The target is the bacterial protein rhodocoxin: MPQITYIDSDGNKHQVELPLGATIMEGAVQNDIKGIIAECGGSCMCATCHCYIAEDYLDKLPEMEEEEDEMLEGAVAPRTERSRLGCQVRISNALDGLVVEIPQEQ

The starting design is an 80-residue minibinder: GLSRREENLARLKRLTRRVFEKFREEGNHELLGEIDERERELDRAKTLEEVEDLIKEIAERTGDARFRDLLRVAEKMMAQ

Modelled complex:
Amino acid sequence: MPQITYIDSDGNKHQVELPLGATIMEGAVQNDIKGIIAECGGSCMCATCHCYIAEDYLDKLPEMEEEEDEMLEGAVAPRTERSRLGCQVRISNALDGLVVEIPQEQ
Amino acid sequence: GLSRREENLARLKRLTRRVFEKFREEGNHELLGEIDERERELDRAKTLEEVEDLIKEIAERTGDARFRDLLRVAEKMMAQ
């Protein structure tokens, strides 16, 4: 199972194993990562799933669909090139070792 | 081409329809019957302000995060 490191809203690191096909945000909710809101449960389109992807993994992500791109503008924390909606990123073997940072505010 | 406001109106309508679609797919929400009327209102809207007002009303009524986030998107589009 791929290993993912979450950096929570306090900056603490949590290394977890996630099954293939789980989303970044499902993993964060299931492991009680601090700072996660995902009010829609992590399975639907909302900007409270906003997270920052480690730069080394940006080219391994699924392409961002237009609606995700537009919904990211609704996020409270600043949008950067590292921003994704964690509910839209499914874990694959290519993402083993991924570091995800939870924004300080949602 | 379309003006920025016309492009933003089309984008906001498309995004709002996608959110309505997600509500329908989830089923059994108290909004389900209301969504059909709201979608007709969305189709009739001619300005970003009208769509924003619609989104705001739904957000206030439901407290649903998707509509609160969508309202922020609308506000940013209107500021452009």

The site combines an acidic helical stretch of the target (E66, E67, E70, M71, E73 and G74) with loop residues E39, C40, S43 to T48, A75 and V76. From the binder's first helix, R11, R14, L15 and R18 face the acidic stretch. From its fourth helix, A65, R66 and D69 meet the loop spanning target E39 to T48, while R72, V73 and K76 lie against target E73 and G74. All structures and effects on binding described here come from computational prediction rather than measurement.

## Trial 1: A65F and R72Y

Where A65F and R72Y are made, the binder's predicted affinity slips. In the starting design, binder A65 rests against target E39, and binder R72 hydrogen-bonds to the backbone of target G74. The variant cannot be placed reliably on the target. Crowding at position 65 or loss of the arginine could each be responsible, and the starting design remains the current lead.

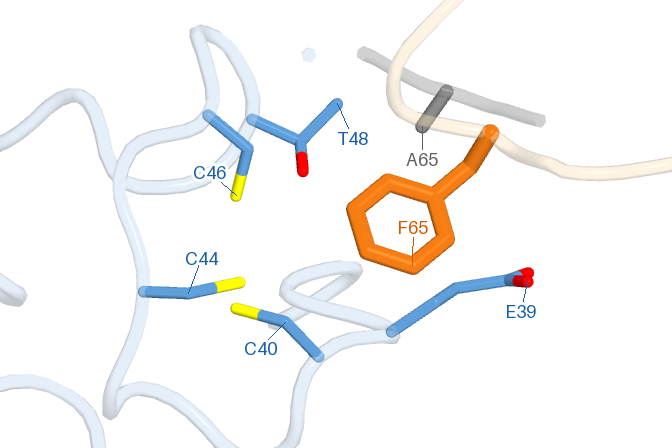
A65F beside target E39, C40, C44, C46 and T48, with the old side chain gray, the new one orange and the target's residues blue. These views use one predicted model apiece and draw its polar contacts as dashes; only those that persist from model to model count as bonds in the text.

## Trial 2: L70W

The L70W variant is predicted to bind more weakly than the current lead. Binder L70, on the fourth helix, only grazes target M71, and the tryptophan version has no dependable binding position. The large ring may not fit the space available, and leucine stays.

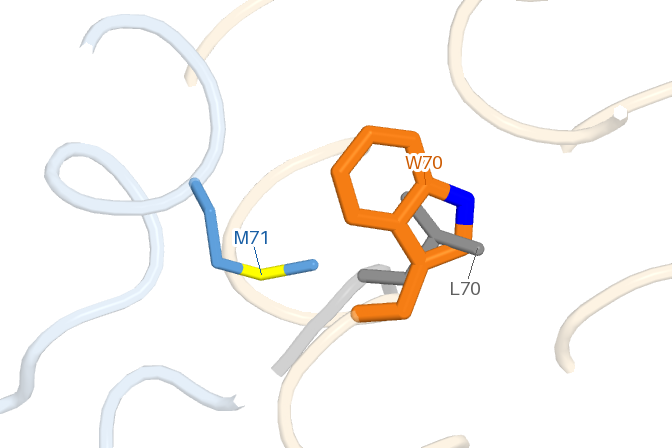
L70W near target M71, with the variant laid onto the earlier design's pose.

## Trial 3: K76M

With K76M, the modelled binder appears to hold the target less tightly. Binder K76 forms a salt bridge with target E73 and a hydrogen bond to its backbone. Methionine has a similar length, but its side chain can make neither interaction. This plausibly explains the loss, although the variant's placement is uncertain.

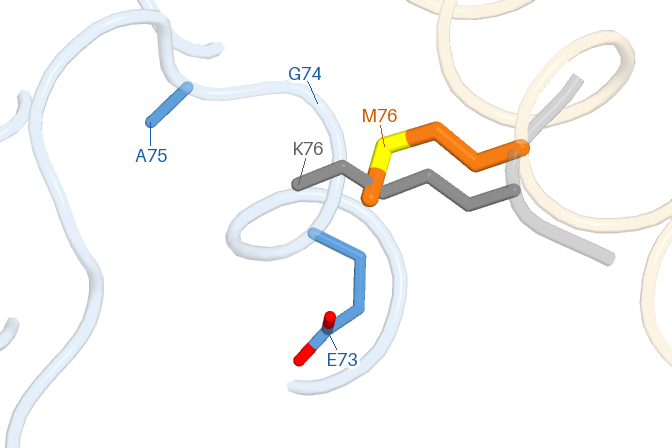
K76M with target E73, G74 and A75.

## Trial 4: K76E

Where K76E is made, computed affinity falls. The replacement puts a negative charge where lysine pairs with target E73, so repulsion is likely, though no trustworthy arrangement of the complex emerges. Together with K76M, this suggests a preference for positive charge at position 76, and lysine is kept.

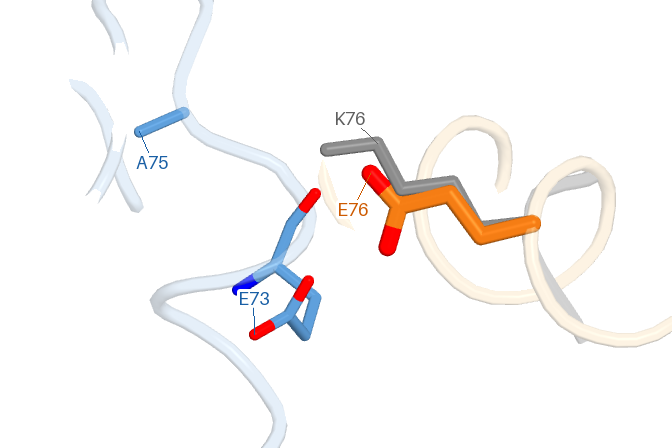
K76E near target E73 and A75, with the variant superimposed on the earlier design's pose.

## Trial 5: D69N

The D69N variant is predicted to bind more strongly than the current lead. Binder D69, on the fourth helix, hydrogen-bonds to the backbone of target A47 and T48. Asparagine instead bonds to the backbone of target M45 and M71 and sits against C46 and G74, while binder R18 loses its close packing with target E67. Removing a negative charge beside an acidic surface probably helps. D69N is carried forward.

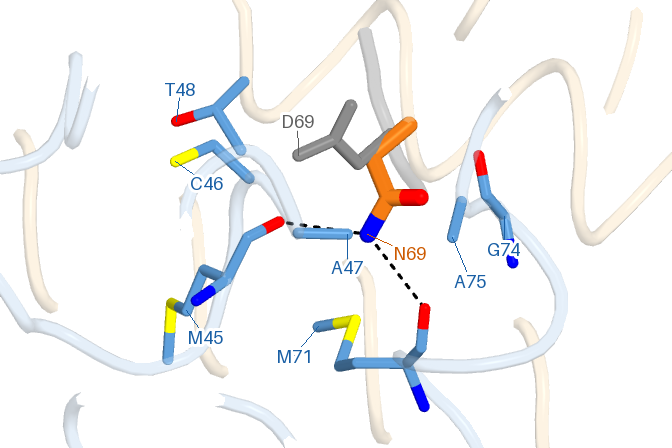
D69N among target M45, C46, A47, T48, M71, G74 and A75.

## Trial 6: L15Y

With L15Y, the binder is expected to grip the target less tightly. Binder L15, on the first helix, lies against target E70 and M71. The tyrosine variant has no well-defined place on the target, possibly because its longer, polar-tipped ring fits poorly where a compact hydrophobic side chain sits. Leucine is retained.

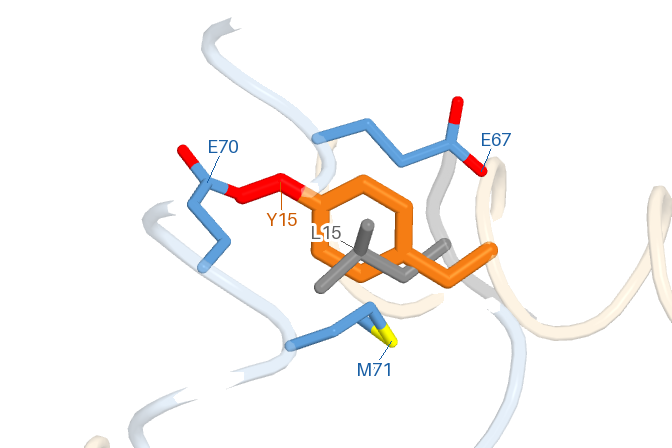
L15Y with target E67, E70 and M71.

## Trial 7: N69A

Where N69A is made, predicted affinity climbs. Alanine gives up the asparagine's hydrogen bonds but stays against target C46 and G74. Binder R18 gains a hydrogen bond to the backbone of target S43 and close contact with M45 and E67, while binder V19 and L70 ease away from target M45 and M71, respectively. A smaller residue may let the surfaces settle together better. The A69 design becomes the current lead.

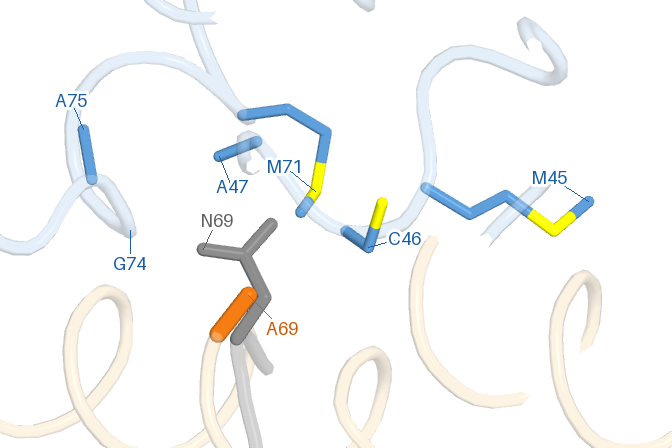
N69A among target M45, C46, A47, M71, G74 and A75.

## Trial 8: A69L and K76R

The variant carrying A69L and K76R is predicted to bind far more weakly than the current lead, and its position on the target is unresolved. Arginine preserves the charge facing target E73, whereas leucine adds bulk where binder A69 meets target C46 and G74. Leucine is the likelier cause, but this trial cannot separate them. Neither is kept.

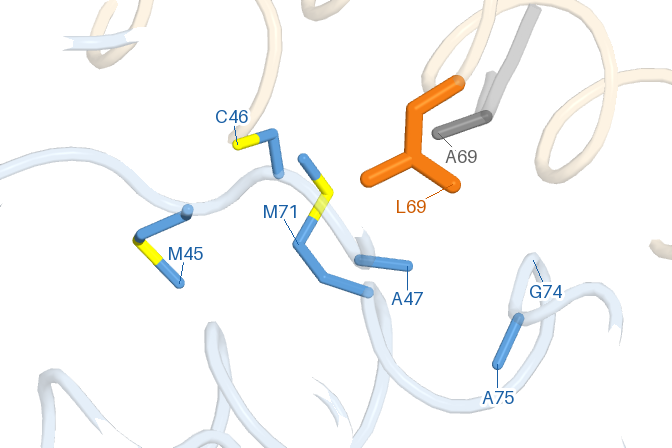
A69L with target M45, C46, A47, M71, G74 and A75.

## Trial 9: R11E and V19S

With R11E and V19S, the modelled binder appears to bind less tightly. Binder R11 forms salt bridges with target E66 and E70, and glutamate trades these for a like charge close to target E70. Binder position 19 only brushes target M45, before and after. Binder R18 also loses its hydrogen bond to target S43, and binder K22 its contact with target M45. The charge reversal is the more plausible cause, though it is not tested alone.

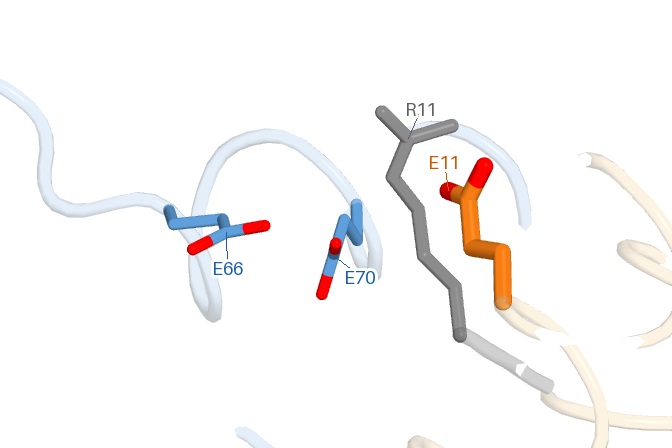
R11E facing target E66 and E70.

## Trial 10: R66F

Where R66F is made, computed affinity drops sharply. On the binder's fourth helix, phenylalanine touches target C40, M45 and C46 just as arginine does, so the local contacts do not explain the drop. Elsewhere, binder R18 and K22 lose contact with target M45, and R18 loses its bond to target S43. These shifts and the missing positive charge may contribute. Arginine stays.

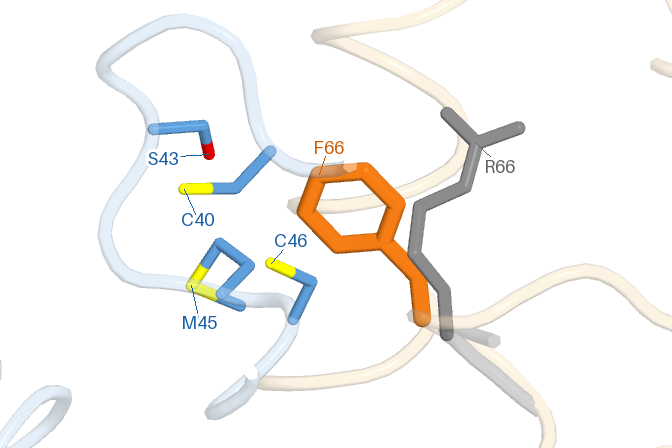
R66F with target C40, S43, M45 and C46.

## Trial 11: A69M

The A69M variant is predicted to bind much more weakly than the current lead, and it yields no reliable complex. The space between target C46 and G74 that holds binder A69 seems too shallow for a long side chain. This single replacement supports the idea that leucine causes the loss in trial 8.

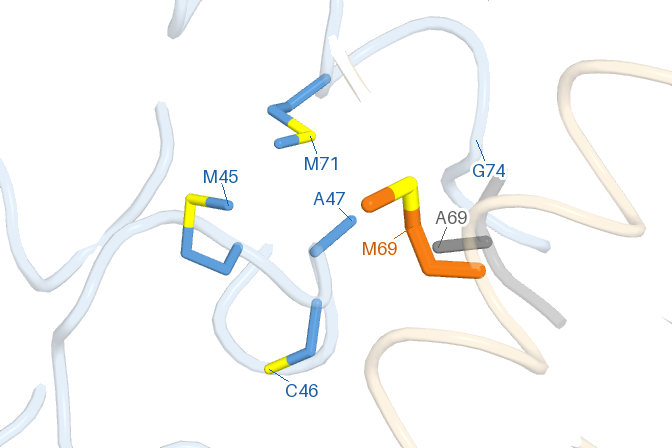
A69M among target M45, C46, A47, M71 and G74.

## Trial 12: L15S and R18L

With L15S and R18L, the binder is expected to hold the target far less tightly. Serine at binder position 15 exchanges hydrophobic contact with target M71 for a hydrogen bond to target E70. Leucine at position 18 still touches target E67 but forfeits the salt bridge to it, the bond to the S43 backbone and the contact with M45. A new hydrogen bond from binder E26 to target S43 evidently does not compensate. Either replacement could dominate, and both are dropped.

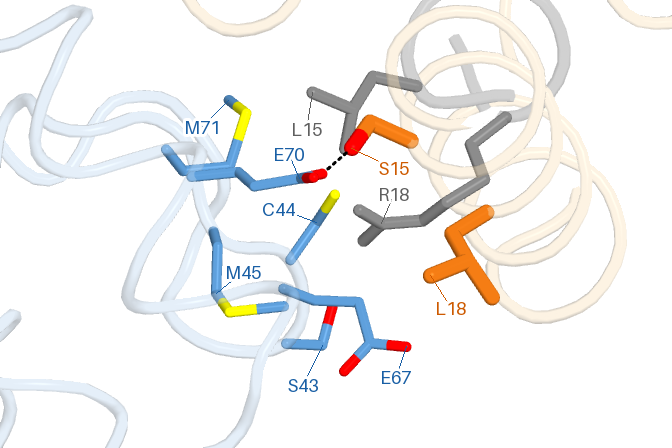
R18L and L15S with target S43, C44, M45, E67, E70 and M71.

## Trial 13: K22V and K76R

Where K22V and K76R are made, predicted affinity is roughly preserved. Binder R76 reproduces the lysine's salt bridge and backbone hydrogen bond with target E73. Binder V22 only skims target M45, but binder L15 and V19 gain contact with that methionine, perhaps making up for K22. Arginine thus appears acceptable at position 76, again pointing to A69L in trial 8. The current lead is unchanged.

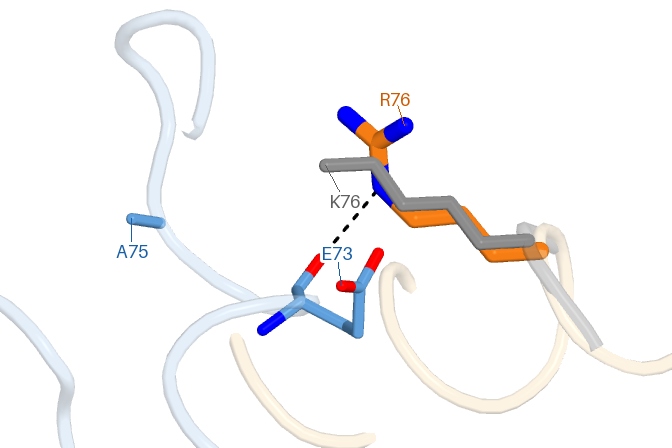
K76R beside target E73 and A75.

## Trial 14: A69W and L70Y

The variant with A69W and L70Y is predicted to bind far more weakly than the current lead. Large rings replace binder A69, against target C46 and G74, and binder L70, at the edge of target M71. No clear binding arrangement results. Crowding would agree with the earlier losses from bulky residues at each position, and neither replacement is adopted.

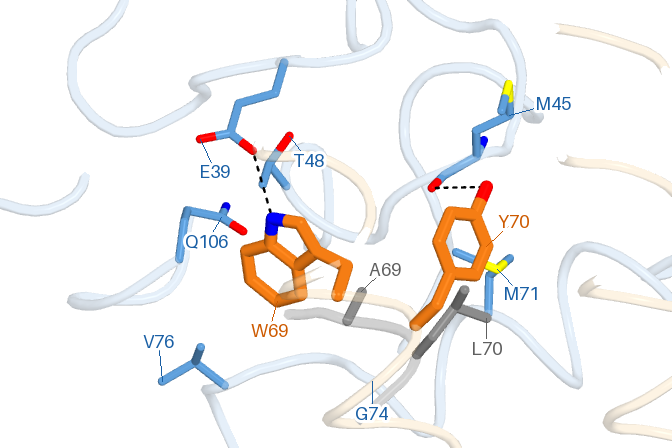
A69W and L70Y with target E39, M45, T48, M71, G74, V76 and Q106.

## Trial 15: R66E

With R66E, the modelled binder appears to bind the target less tightly. The new glutamate keeps contact with target M45 and C46 and hydrogen-bonds to the M45 backbone, but no longer reaches target C40. As with R66F, binder R18 loses its bond to target S43 and binder K22 leaves target M45. Charge cannot be the whole explanation, since neutral phenylalanine fares worse; the added hydrogen bond may soften the loss. Arginine is retained.

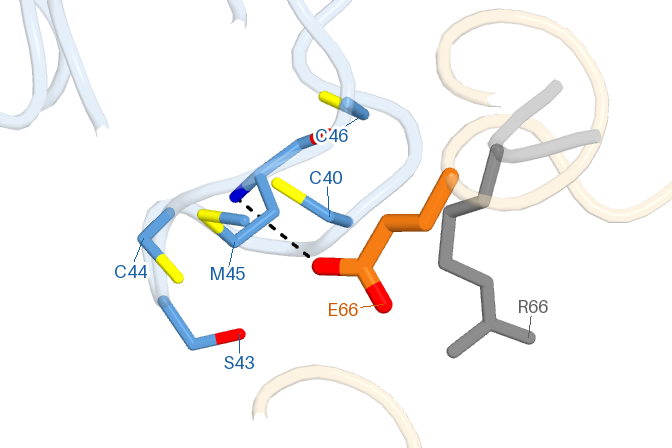
R66E with target C40, S43, C44, M45 and C46.

## Trial 16: A69T and M77W

Where A69T and M77W are made, predicted affinity climbs steeply. Binder T69 keeps the contacts with target C46 and G74, adds A47 and M71, and hydrogen-bonds to the A47 backbone. Near the end of the fourth helix, binder W77 lies against target E70, whereas M77 has no consistent partner on the target.

Binder R14 gains a salt bridge with target E67, and the hydrogen bond from binder R18 moves from the backbone of target S43 to that of C44. Binder R66 loses contact with target C46, and binder K76 its bond to the target E73 backbone. Threonine may fill the shallow space while tryptophan extends the interface, but their shares are unknown. Both are carried forward.

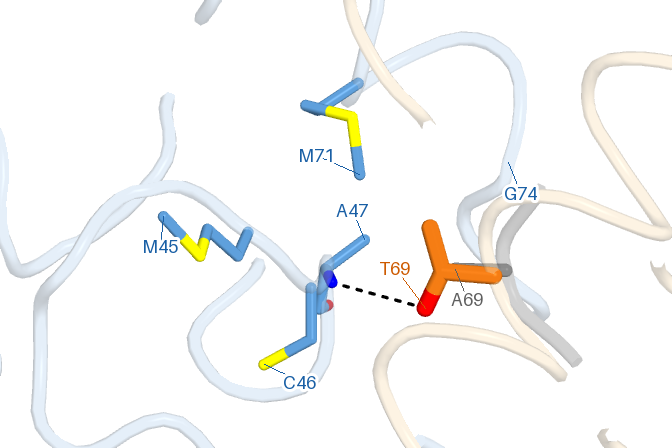
A69T among target M45, C46, A47, M71 and G74.

## Trial 17: L15G and A65G

The variant with L15G and A65G is predicted to bind far more weakly than the current lead. Binder position 15 loses target M71 and scarcely reaches E70, while position 65 keeps only faint contact with target E39 and C46. The salt bridge from binder R14 to target E67 and the bond from binder R18 to target C44 also disappear, although R18 gains a salt bridge with target E70. Glycine removes contact surface and may destabilize either helix. Neither replacement is kept.

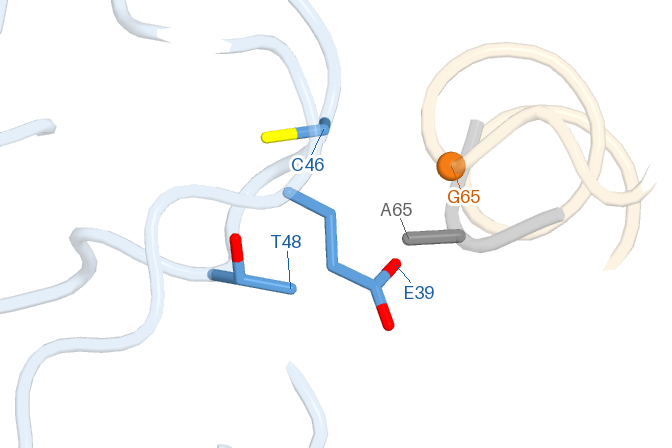
A65G with target E39, C46 and T48.

## The best design and what the target favors

The best design comes from trial 16: GLSRREENLARLKRLTRRVFEKFREEGNHELLGEIDERERELDRAKTLEEVEDLIKEIAERTGDARFRTLLRVAEKWMAQ

It differs from the start by D69T and M77W, is predicted to bind far more strongly, and has a confidently modelled interface.

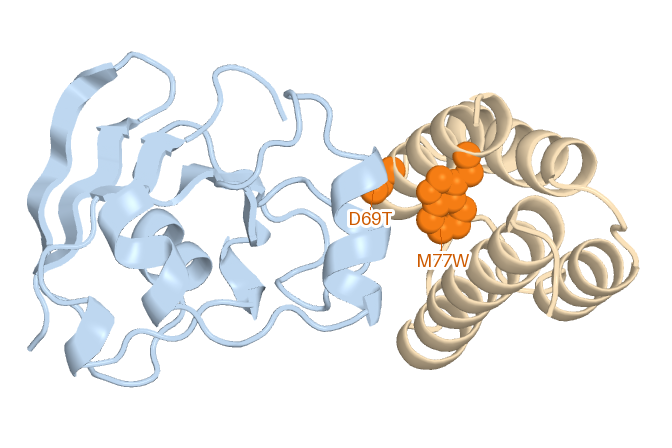
The whole final complex, with the target pale blue, the binder pale orange and the side chains that differ from the start as orange spheres.

The predictions favor a binder that presents positive charge to this acidic target. In the best design, binder R11 and R14 pair with glutamates among target E66, E67 and E70, binder R68 with target E39, and binder K76 with target E73. Arginine also appears to serve at position 76. Binder R18, R66 and R72 lie along the target's surface, with R18 and R72 bonding to its backbone, and arginine outperforms both alternatives tried at position 66.

At the center, binder position 69 does best with a small, uncharged side chain. Alanine improves on asparagine, which improves on aspartate, and the best result pairs threonine there with tryptophan at position 77. Leucine remains the preferred residue at binder positions 15 and 70, next to target M71. Alanine remains at position 65, though its alternatives are tested only alongside other replacements.

The predictions argue against long or bulky side chains at binder position 69, aromatic rings at 15 and 70, and acidic residues at 66 and 76. On the weaker evidence of paired replacements, they also discourage glutamate at position 11, very small residues at 15, and the loss of arginine at 18 or 72.